# Changing a minibinder against a HeH/LEM domain-containing protein

The target is a HeH/LEM domain-containing protein from Alcaligenaceae: MTQKTKLPVWYLPGPFYRYEQDVKAEAAKAGVRIIDANATESRDGAAKEVPKVTLKPEYRPKGKAEAAKADGGGDQPPSHGLTVEQLKEALAAKGVTIPEGVTLKADLAALLDAPAD

The starting design is a 92-residue minibinder: SYYFMNYSEMKEFLEILKNEFVKNGALAQVKEDKDGDIYLVVVRKGKTFPIELMVDVLGDVYINVYLGKRSKTFDFDEDNIVDKIVEKVLKQ

A model of the two together, with the target as the first chain:
């Protein structure tokens, strides 16, 4: 190796905990070290190719699917921005029993958003 | 390829870092997500500083410290690595 025993480097925007496990798997497969694209280190040893890697859903920008024909009302519902696990915790805290077979995030959110009666 | 810093060892190091930041008056929390990724979040003067451990295919451990617009990478085997990281963040 011509460099100081360091691996070639991918420059990819960090933090890397934001990506699916594919980022580490692809780096290991390619034999490279991953460094933040904004790191202040030398660019020596940069790899020529950077494979596609997947952001975790919670770090993906929400799609600008349509020119924000913005809709969804004014106030954010209690379920807004919650993960499935957070939804389940919130339902348990309210004493709401989750019906058998309800596993989808949207269904859990609807339960959380329903009036207490 | 093989590497050797496991989850428990990563968590232990991040807890050491957390304790040092708290001793120096910063807020810090070790975070774990549902996929098992673990990292430290330090909050100081209204700014957030994520810190994460990485292992390369040679088994070498390095640490990414995110300072806002820039980041700094440290080798885990640097002398006084905990103090170096804490000092770097506290000087921001």
């Amino acid at each position: 190796m011509t460099q100081k025993t360091k691996l070639p480097v991918w420059y990819l925007p960090g933090p890397f905990y934001r990506y699916e496990q594919d980022v580490k798997a692809e780096a290991a497969k390619a034999g490279v070290r991953i460094i933040d694209a904004n790191a202040t280190e030398s660019r020596d040893g940069a790899a020529k190719e950077v494979p596609k890697v997947t952001l975790k859903p919670e770090y993906r920008p929400k799609g600008k699917a349509e020119a924000a024909k913005a809709d969804g009302g004014g106030d954010q519902p209690p379920s807004h921005g919650l993960t499935v696990e957070q939804l389940k915790e919130a339902l348990a805290a309210k004493g709401v029993t989750i019906p058998e077979g309800v596993t989808l995030k949207a269904d859990l959110a609807a339960l959380l958003d329903a009036p207490a009666d | 390829s093989y590497y050797f810093m496991n989850y428990s060892e990563m968590k232990e190091f991040l807890e050491i870092l957390k304790n040092e930041f708290v001793k120096n008056g910063a807020l810090a929390q070790v975070k774990e997500d549902k996929d098992g990724d673990i990292y430290l979040v330090v909050v100081r003067k209204g700014k957030t500083f994520p810190i994460e451990l990485m292992v390369d295919v040679l088994g070498d451990v390095y640490i990414n410290v995110y300072l806002g617009k820039r980041s700094k990478t440290f080798d885990f085997d640097e002398d006084n690595i905990v103090d170096k990281i804490v000092e770097k963040v506290l000087k921001q």

The binder meets the target with a β-sheet and its loops. Binder Glu52 hydrogen-bonds to the backbone of target Phe16 and Tyr17, while binder Tyr39, Pro50, Met54 and Tyr66 gather around the target's Gly14–Tyr17 stretch. Binder aspartates form salt bridges with target Lys24, Arg33 and Lys56.

Every structure and outcome here comes from a computational prediction, with nothing measured in the lab. Each mutant is built on and compared with the reference, meaning the best design so far.

## E52R/Y66K

With E52R/Y66K, computed binding goes down sharply. The mutant cannot be placed reliably on the target, so only the old contacts offer clues. Arginine cannot accept backbone hydrogen bonds as binder Glu52 can, and lysine lacks the ring that binder Tyr66 lays against target Gly14, Pro15 and Asp36. Either loss could be responsible.

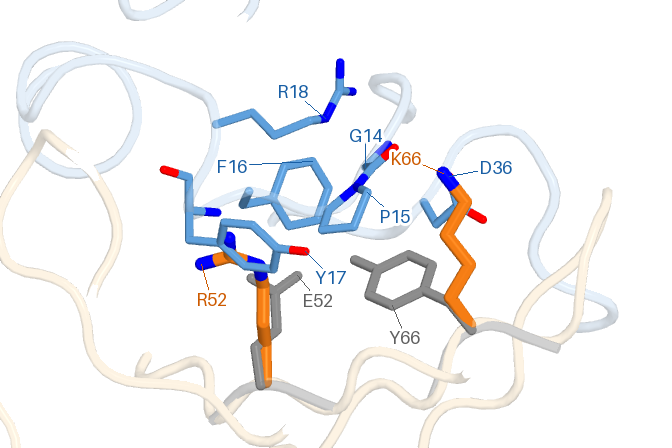
E52R/Y66K laid onto the reference pose, with old side chains in gray, new ones in orange and target residues, including Pro15, Phe16 and Tyr17, in blue. The close-ups each come from a single predicted structure, whose polar contacts are dashed; only those that persist from model to model count as bonds in the text.

## P50K/V57L

P50K/V57L is predicted to bind far more weakly. In the reference, binder Pro50 rests against target Pro15 and Tyr17, and binder Val57 fits among target Leu7, Ala27's neighbor Ala28, and Gly31. A charge in the first spot or extra bulk in the second may be unwelcome, but there is no dependable structure to decide between them.

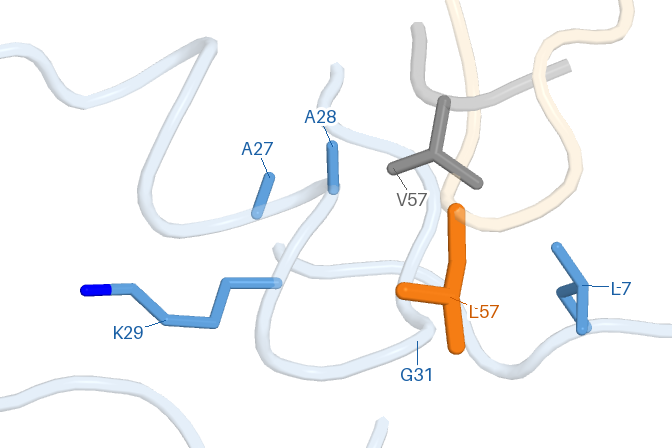
V57L beside target Leu7, Ala28 and Gly31.

## K69L

K69L leaves predicted affinity about the same, and the reference stays. This binder loop position only grazes target Asn38, whether it holds lysine or leucine, so its chemistry probably matters little. An added backbone hydrogen bond between binder Ser71 and target Thr40 brings no evident benefit.

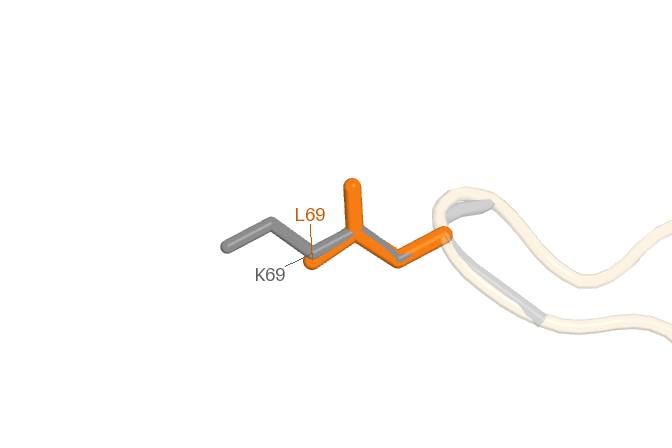
K69L, with the old binder laid onto the new pose and no target residue near enough to draw.

## D37P/D75G

Predicted affinity falls steeply for D37P/D75G, and no trustworthy pose emerges. Binder Asp37 ordinarily pairs with target Lys24 and Lys56 and hydrogen-bonds to Gln21, while binder Asp75 pairs with target Arg33. Both charges disappear. Proline and glycine are also poor strand formers, so the sheet itself may suffer.

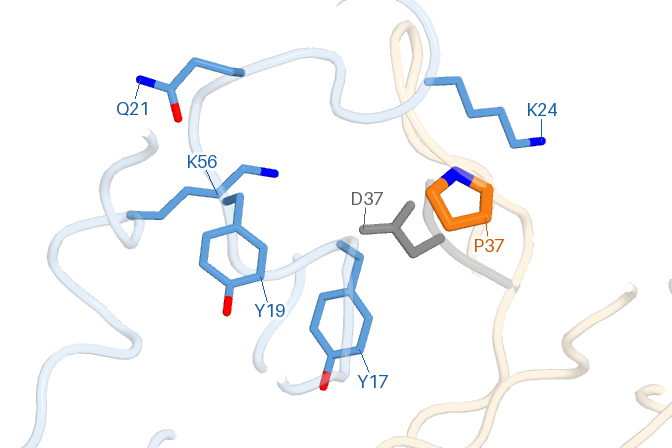
D37P with target Gln21, Lys24 and Lys56.

## Y7K/N64L

The modelled interface improves with Y7K/N64L, which becomes the reference. Binder Asn64 hardly reaches target Phe16, whereas leucine settles against it. The pose shifts, and binder Met54 gains contact with target Lys24 and Ile34. Binder position 7, in a helix, has no lasting contact before or after. Better nonpolar packing is the likely explanation, although the changes are not tested apart.

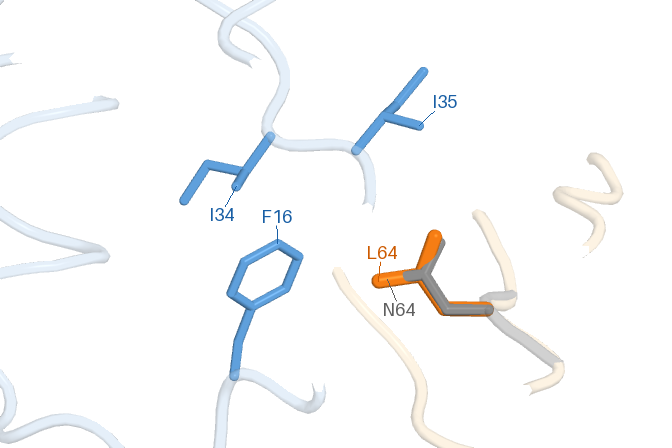
N64L near target Phe16, Ile34 and Ile35, with the old binder laid onto the new pose.

## D56S/S71R

D56S/S71R is expected to be a much weaker binder. Binder Asp56 gives up its salt bridge to target Arg33. Binder Ser71, a small residue hydrogen-bonded to target Asp36, becomes a long arginine that may not fit despite its complementary charge. The mutant's placement is too uncertain to show which matters more.

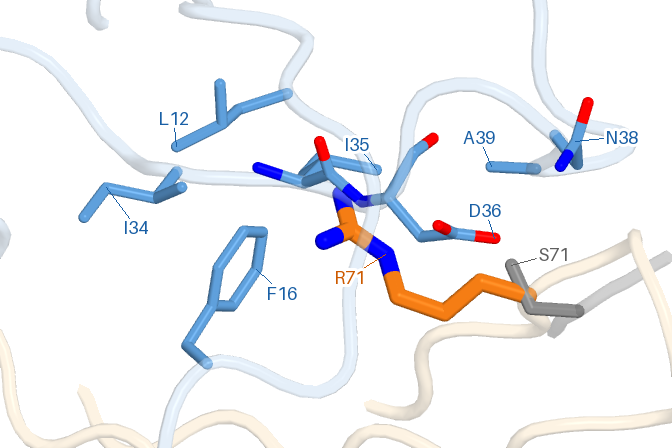
S71R laid onto the reference pose near target Asp36, Asn38 and Ala39.

## Y66S

On its own, Y66S makes computed binding go down. The binder's tyrosine covers target Gly14, Pro15 and Asp36, while serine only brushes Pro15. The pose shifts, and binder Met54 loses target Ile34. Glycine and proline offer a good surface for an aromatic ring, and serine seems too small to use it.

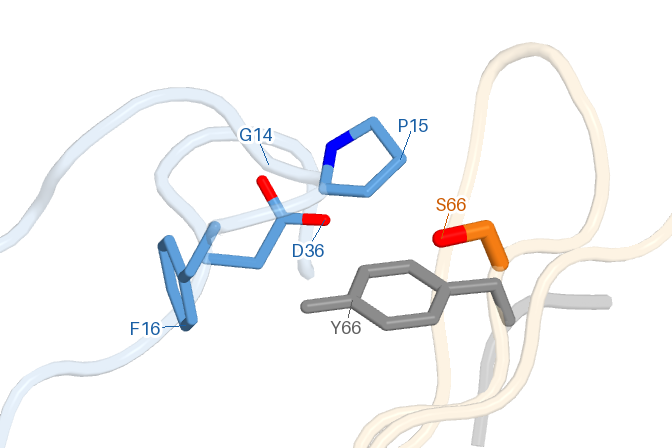
Y66S with target Gly14, Pro15, Phe16 and Asp36.

## A26L/K45D

Predicted affinity rises with A26L/K45D, and both changes are carried forward. Neither binder loop position engages the target consistently in the old reference. Now binder Asp45 makes a backbone hydrogen bond with target Asp107, and binder Leu26 lightly meets target Pro99.

The pose shifts too, bringing binder Val22 against target Thr97 and binder Leu27 against target Val102 and Asp107. The gain plausibly comes from this wider contact with the target's C-terminal region, though neither change can be credited alone.

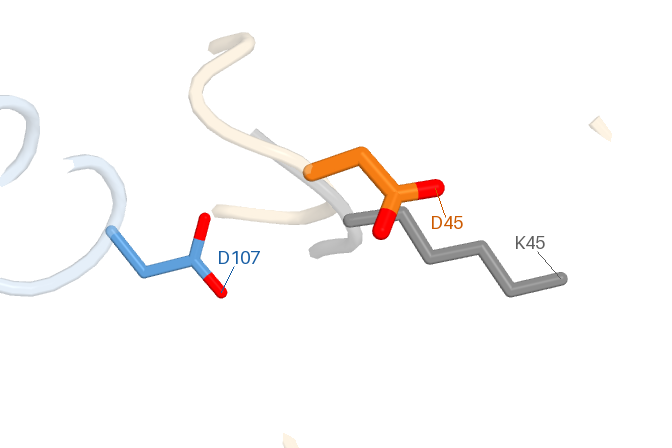
K45D beside target Asp107, with the old binder laid onto the new pose.

## Y39L

Y39L is predicted to bind more tightly and becomes the reference. The binder's leucine keeps the contact with target Tyr17 but gives up tyrosine's hydrogen bond to the backbone of target Pro115. A compact nonpolar side chain may fit better here, although the contacts, which mostly show losses, do not explain the gain.

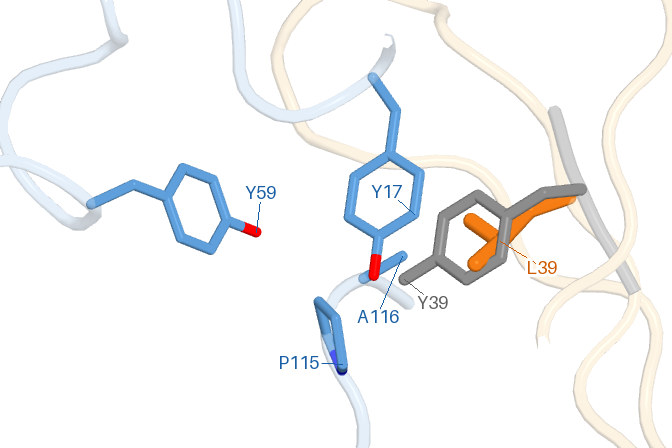
Y39L among target Tyr17, Tyr59, Pro115 and Ala116.

## N6S/D35Y

Computed binding holds roughly steady with N6S/D35Y, so the mutant is set aside. Binder position 6 stays out of the interface. Binder Tyr35 trades aspartate's salt bridge to target Lys56 for a hydrogen bond to target Glu58, removes a like-charge pairing with that glutamate, and lies against both residues. Elsewhere, binder Lys31 loses its salt bridge to target Asp117. Gains and losses may simply cancel.

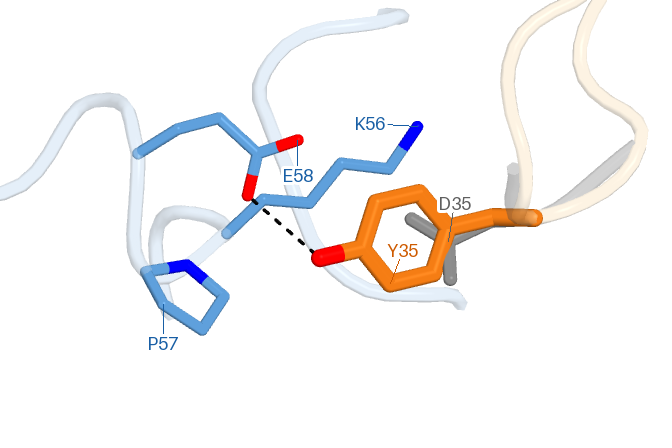
D35Y next to target Lys56, Pro57 and Glu58.

## D35Y/V57P

With D35Y/V57P, computed binding goes up, giving a new reference. Binder Tyr35 leans on target Lys56 without the former salt bridge. Binder Pro57 keeps valine's contacts with target Leu7 and Gly31 and adds Val32. Since D35Y brings no gain alongside N6S, proline is the likelier contributor, perhaps by stiffening its loop, but it is not tested alone.

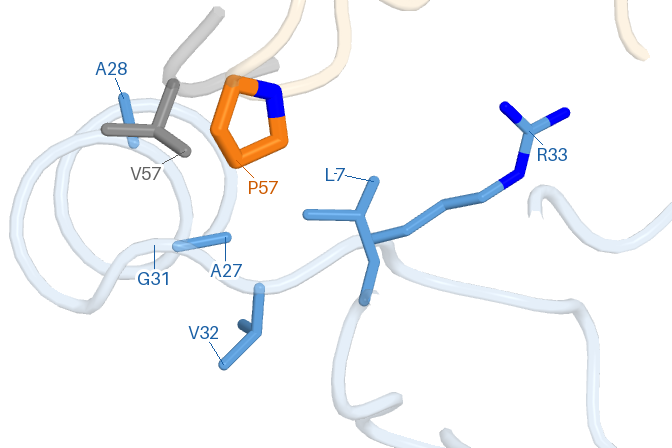
V57P with target Leu7, Gly31 and Val32.

## L53R/Y66W

The modelled interface deteriorates with L53R/Y66W. Binder Trp66 keeps target Gly14 and Pro15 and reaches Phe16 and Asp36 as well. However, binder Arg53 loses leucine's backbone hydrogen bond with target Lys24, and binder Glu52 loses its salt bridge to the same lysine. The new positive charge may disturb Lys24, or the larger ring may fit less well despite touching more.

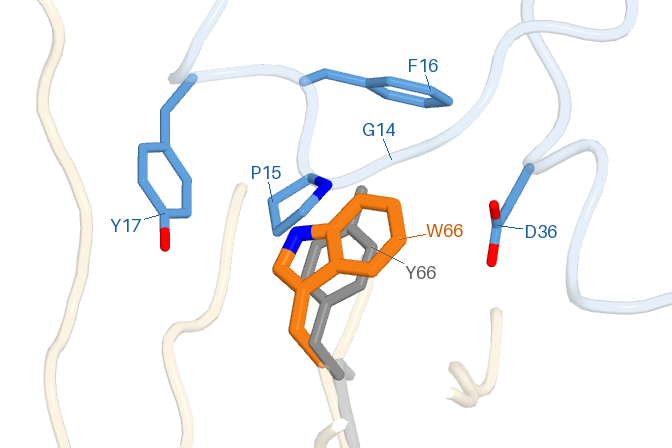
Y66W against target Gly14, Pro15, Phe16 and Asp36.

## D45E

D45E makes little difference to predicted affinity and is not kept. Binder Glu45 retains the backbone hydrogen bond with target Asp107 and avoids the close approach of their negative charges, while binder Lys31 loses its packing against target Asp117. A backbone interaction can plausibly tolerate either acidic side chain.

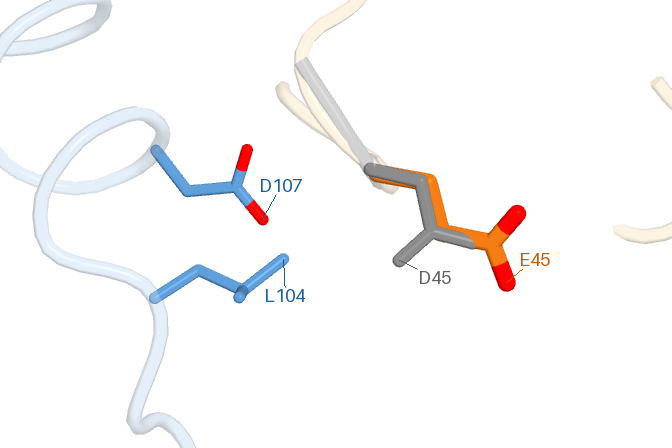
D45E near target Leu104 and Asp107.

## G46N/M54W

G46N/M54W is expected to be a weaker binder. Binder Trp54 still meets target Phe16 and Lys24 but exchanges Ile34 for Val23. Binder Asn46 keeps its backbone hydrogen bond with target Asp107 and adds contact with Ala106, while neighboring binder Asp45 loses its own bond. The rigid tryptophan may fit less well than methionine, or the loop may need glycine's flexibility.

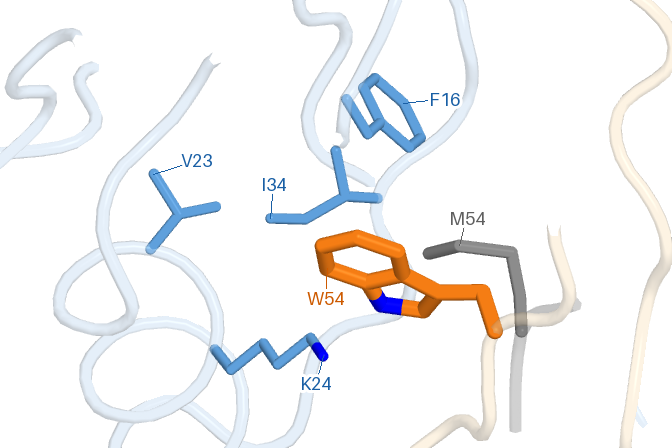
M54W among target Phe16, Val23, Lys24 and Ile34.

## E32M/E52Q

For E32M/E52Q, predicted affinity falls. Binder Met32 loses the backbone-to-backbone hydrogen bond that glutamate makes with target Asp117. Binder Gln52 holds on to target Tyr17 but loses both the bond to the Phe16 backbone and the salt bridge to Lys24. Together with the earlier arginine mutant, this suggests that position 52 needs a carboxylate, though each mutant carries a second change.

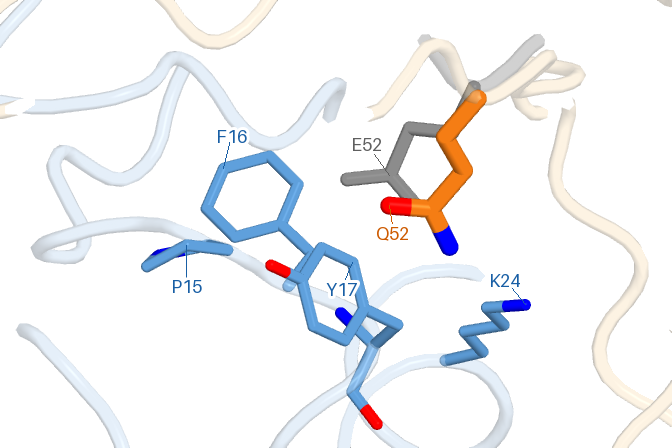
E52Q with target Phe16, Tyr17 and Lys24.

## L27T/V43H

L27T/V43H is predicted to bind more weakly. In the reference, binder Leu27 nestles among target Ile98, Val102, Asp107, Leu108 and Leu111, and binder Val43 meets target Asp107, Ala110 and Leu111. The pose shifts, and neither replacement keeps a stable contact. These more polar side chains appear ill suited to a largely hydrophobic patch.

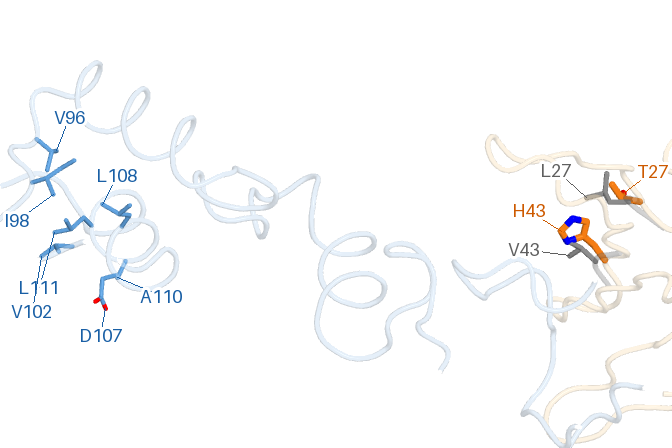
L27T/V43H with target Ile98, Val102, Leu108 and Leu111.

## Q29M/E32F

The modelled interface deteriorates severely with Q29M/E32F. Binder Met29 keeps target Val96 and Leu111 and adds Lys94, but cannot make glutamine's hydrogen bond to target Asp117. Binder Phe32 loses the backbone bond to Asp117, and binder Lys31 slips off it too. Releasing the target's last residue from several sides may explain the size of the drop.

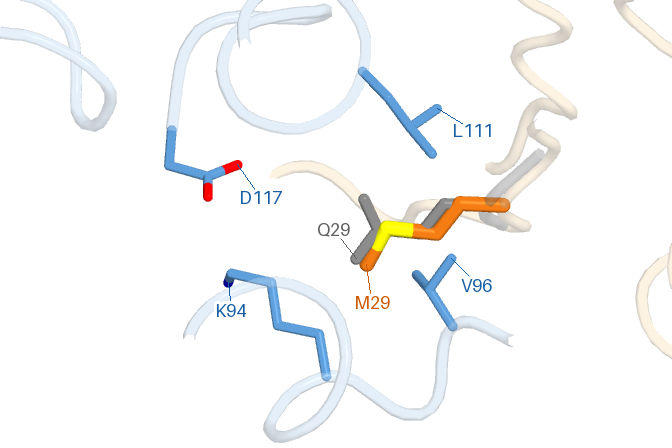
Q29M beside target Lys94, Val96, Leu111 and Asp117.

## L39N/L64K

Computed binding goes down a long way with L39N/L64K, and the complex has no reliable arrangement. In the reference, binder Leu39 and Leu64 cover target Tyr17 and Phe16, respectively. An amide and a charged amine are costly to remove from water, which probably makes them poor substitutes against these rings.

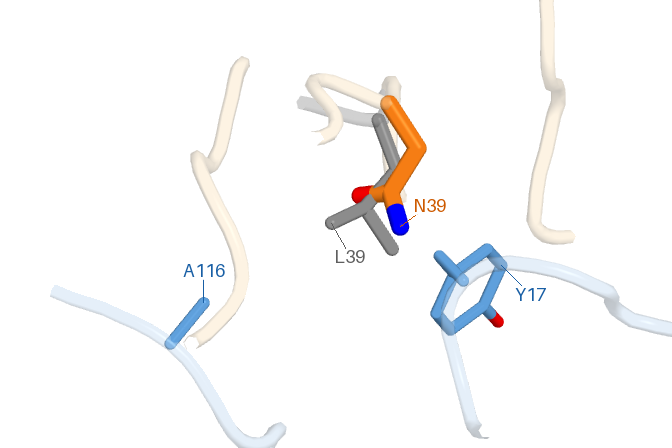
L39N laid onto the reference pose near target Tyr17 and Ala116.

## L39K

With L39K alone, predicted affinity falls. Binder Lys39 still touches target Tyr17 and even adds hydrogen bonds to target Tyr59 and the Pro115 backbone. Tyrosine at this position also bonds to Pro115 and also trails leucine, so such bonds may not repay the cost of partly burying a polar group.

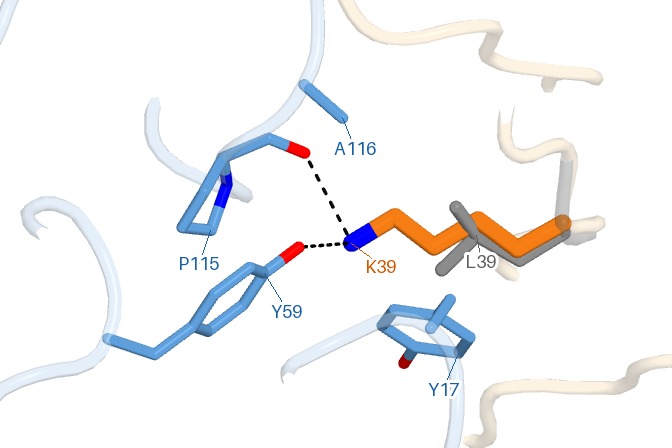
L39K among target Tyr17, Tyr59, Pro115 and Ala116.

## The final design: Y7K/A26L/D35Y/Y39L/K45D/V57P/N64L

The best design overall is the reference established by D35Y/V57P: SYYFMNKSEMKEFLEILKNEFVKNGLLAQVKEDKYGDILLVVVRDGKTFPIELMVDPLGDVYILVYLGKRSKTFDFDEDNIVDKIVEKVLKQ

It is predicted to bind far more tightly than the starting design, and its interface is modelled with confidence.

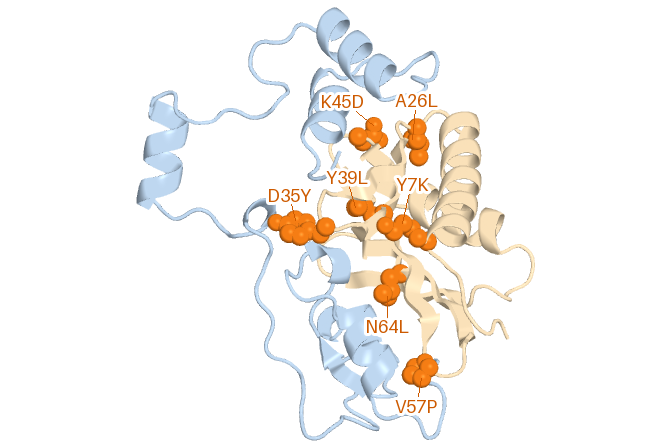
The whole final complex, with the target in pale blue, the binder in pale orange and side chains that differ from the start as orange spheres.

## What this target wants from a binder

The predictions favor nonpolar cover for target Phe16 and Tyr17, supplied by leucines at binder positions 39 and 64 and methionine at 54. Next to them, binder Tyr66 lays a ring over target Gly14 and Pro15, and binder Glu52 offers a carboxylate to the Phe16–Tyr17 backbone and target Lys24. Single changes support the choices at 39 and 66, while the others are inferred from pairs.

The favored designs also engage the target's C-terminal region. Aliphatic side chains at binder positions 27 and 43 meet the patch around target Leu111, the binder's 45–46 loop makes backbone hydrogen bonds with target Asp107, and binder Gln29, Lys31 and the Glu32 backbone hold target Asp117. Elsewhere, acids at binder positions 37 and 56 complement target Lys56 and Arg33, and proline suits binder position 57, beside target Leu7.

The predictions argue against polar or charged groups at the hydrophobic contacts, removing the acids at 37, 52 or 56, and putting bulky residues at 54 or 71. They also give no automatic reward for extra contacts: at binder position 39, plain leucine does better than side chains that add hydrogen bonds.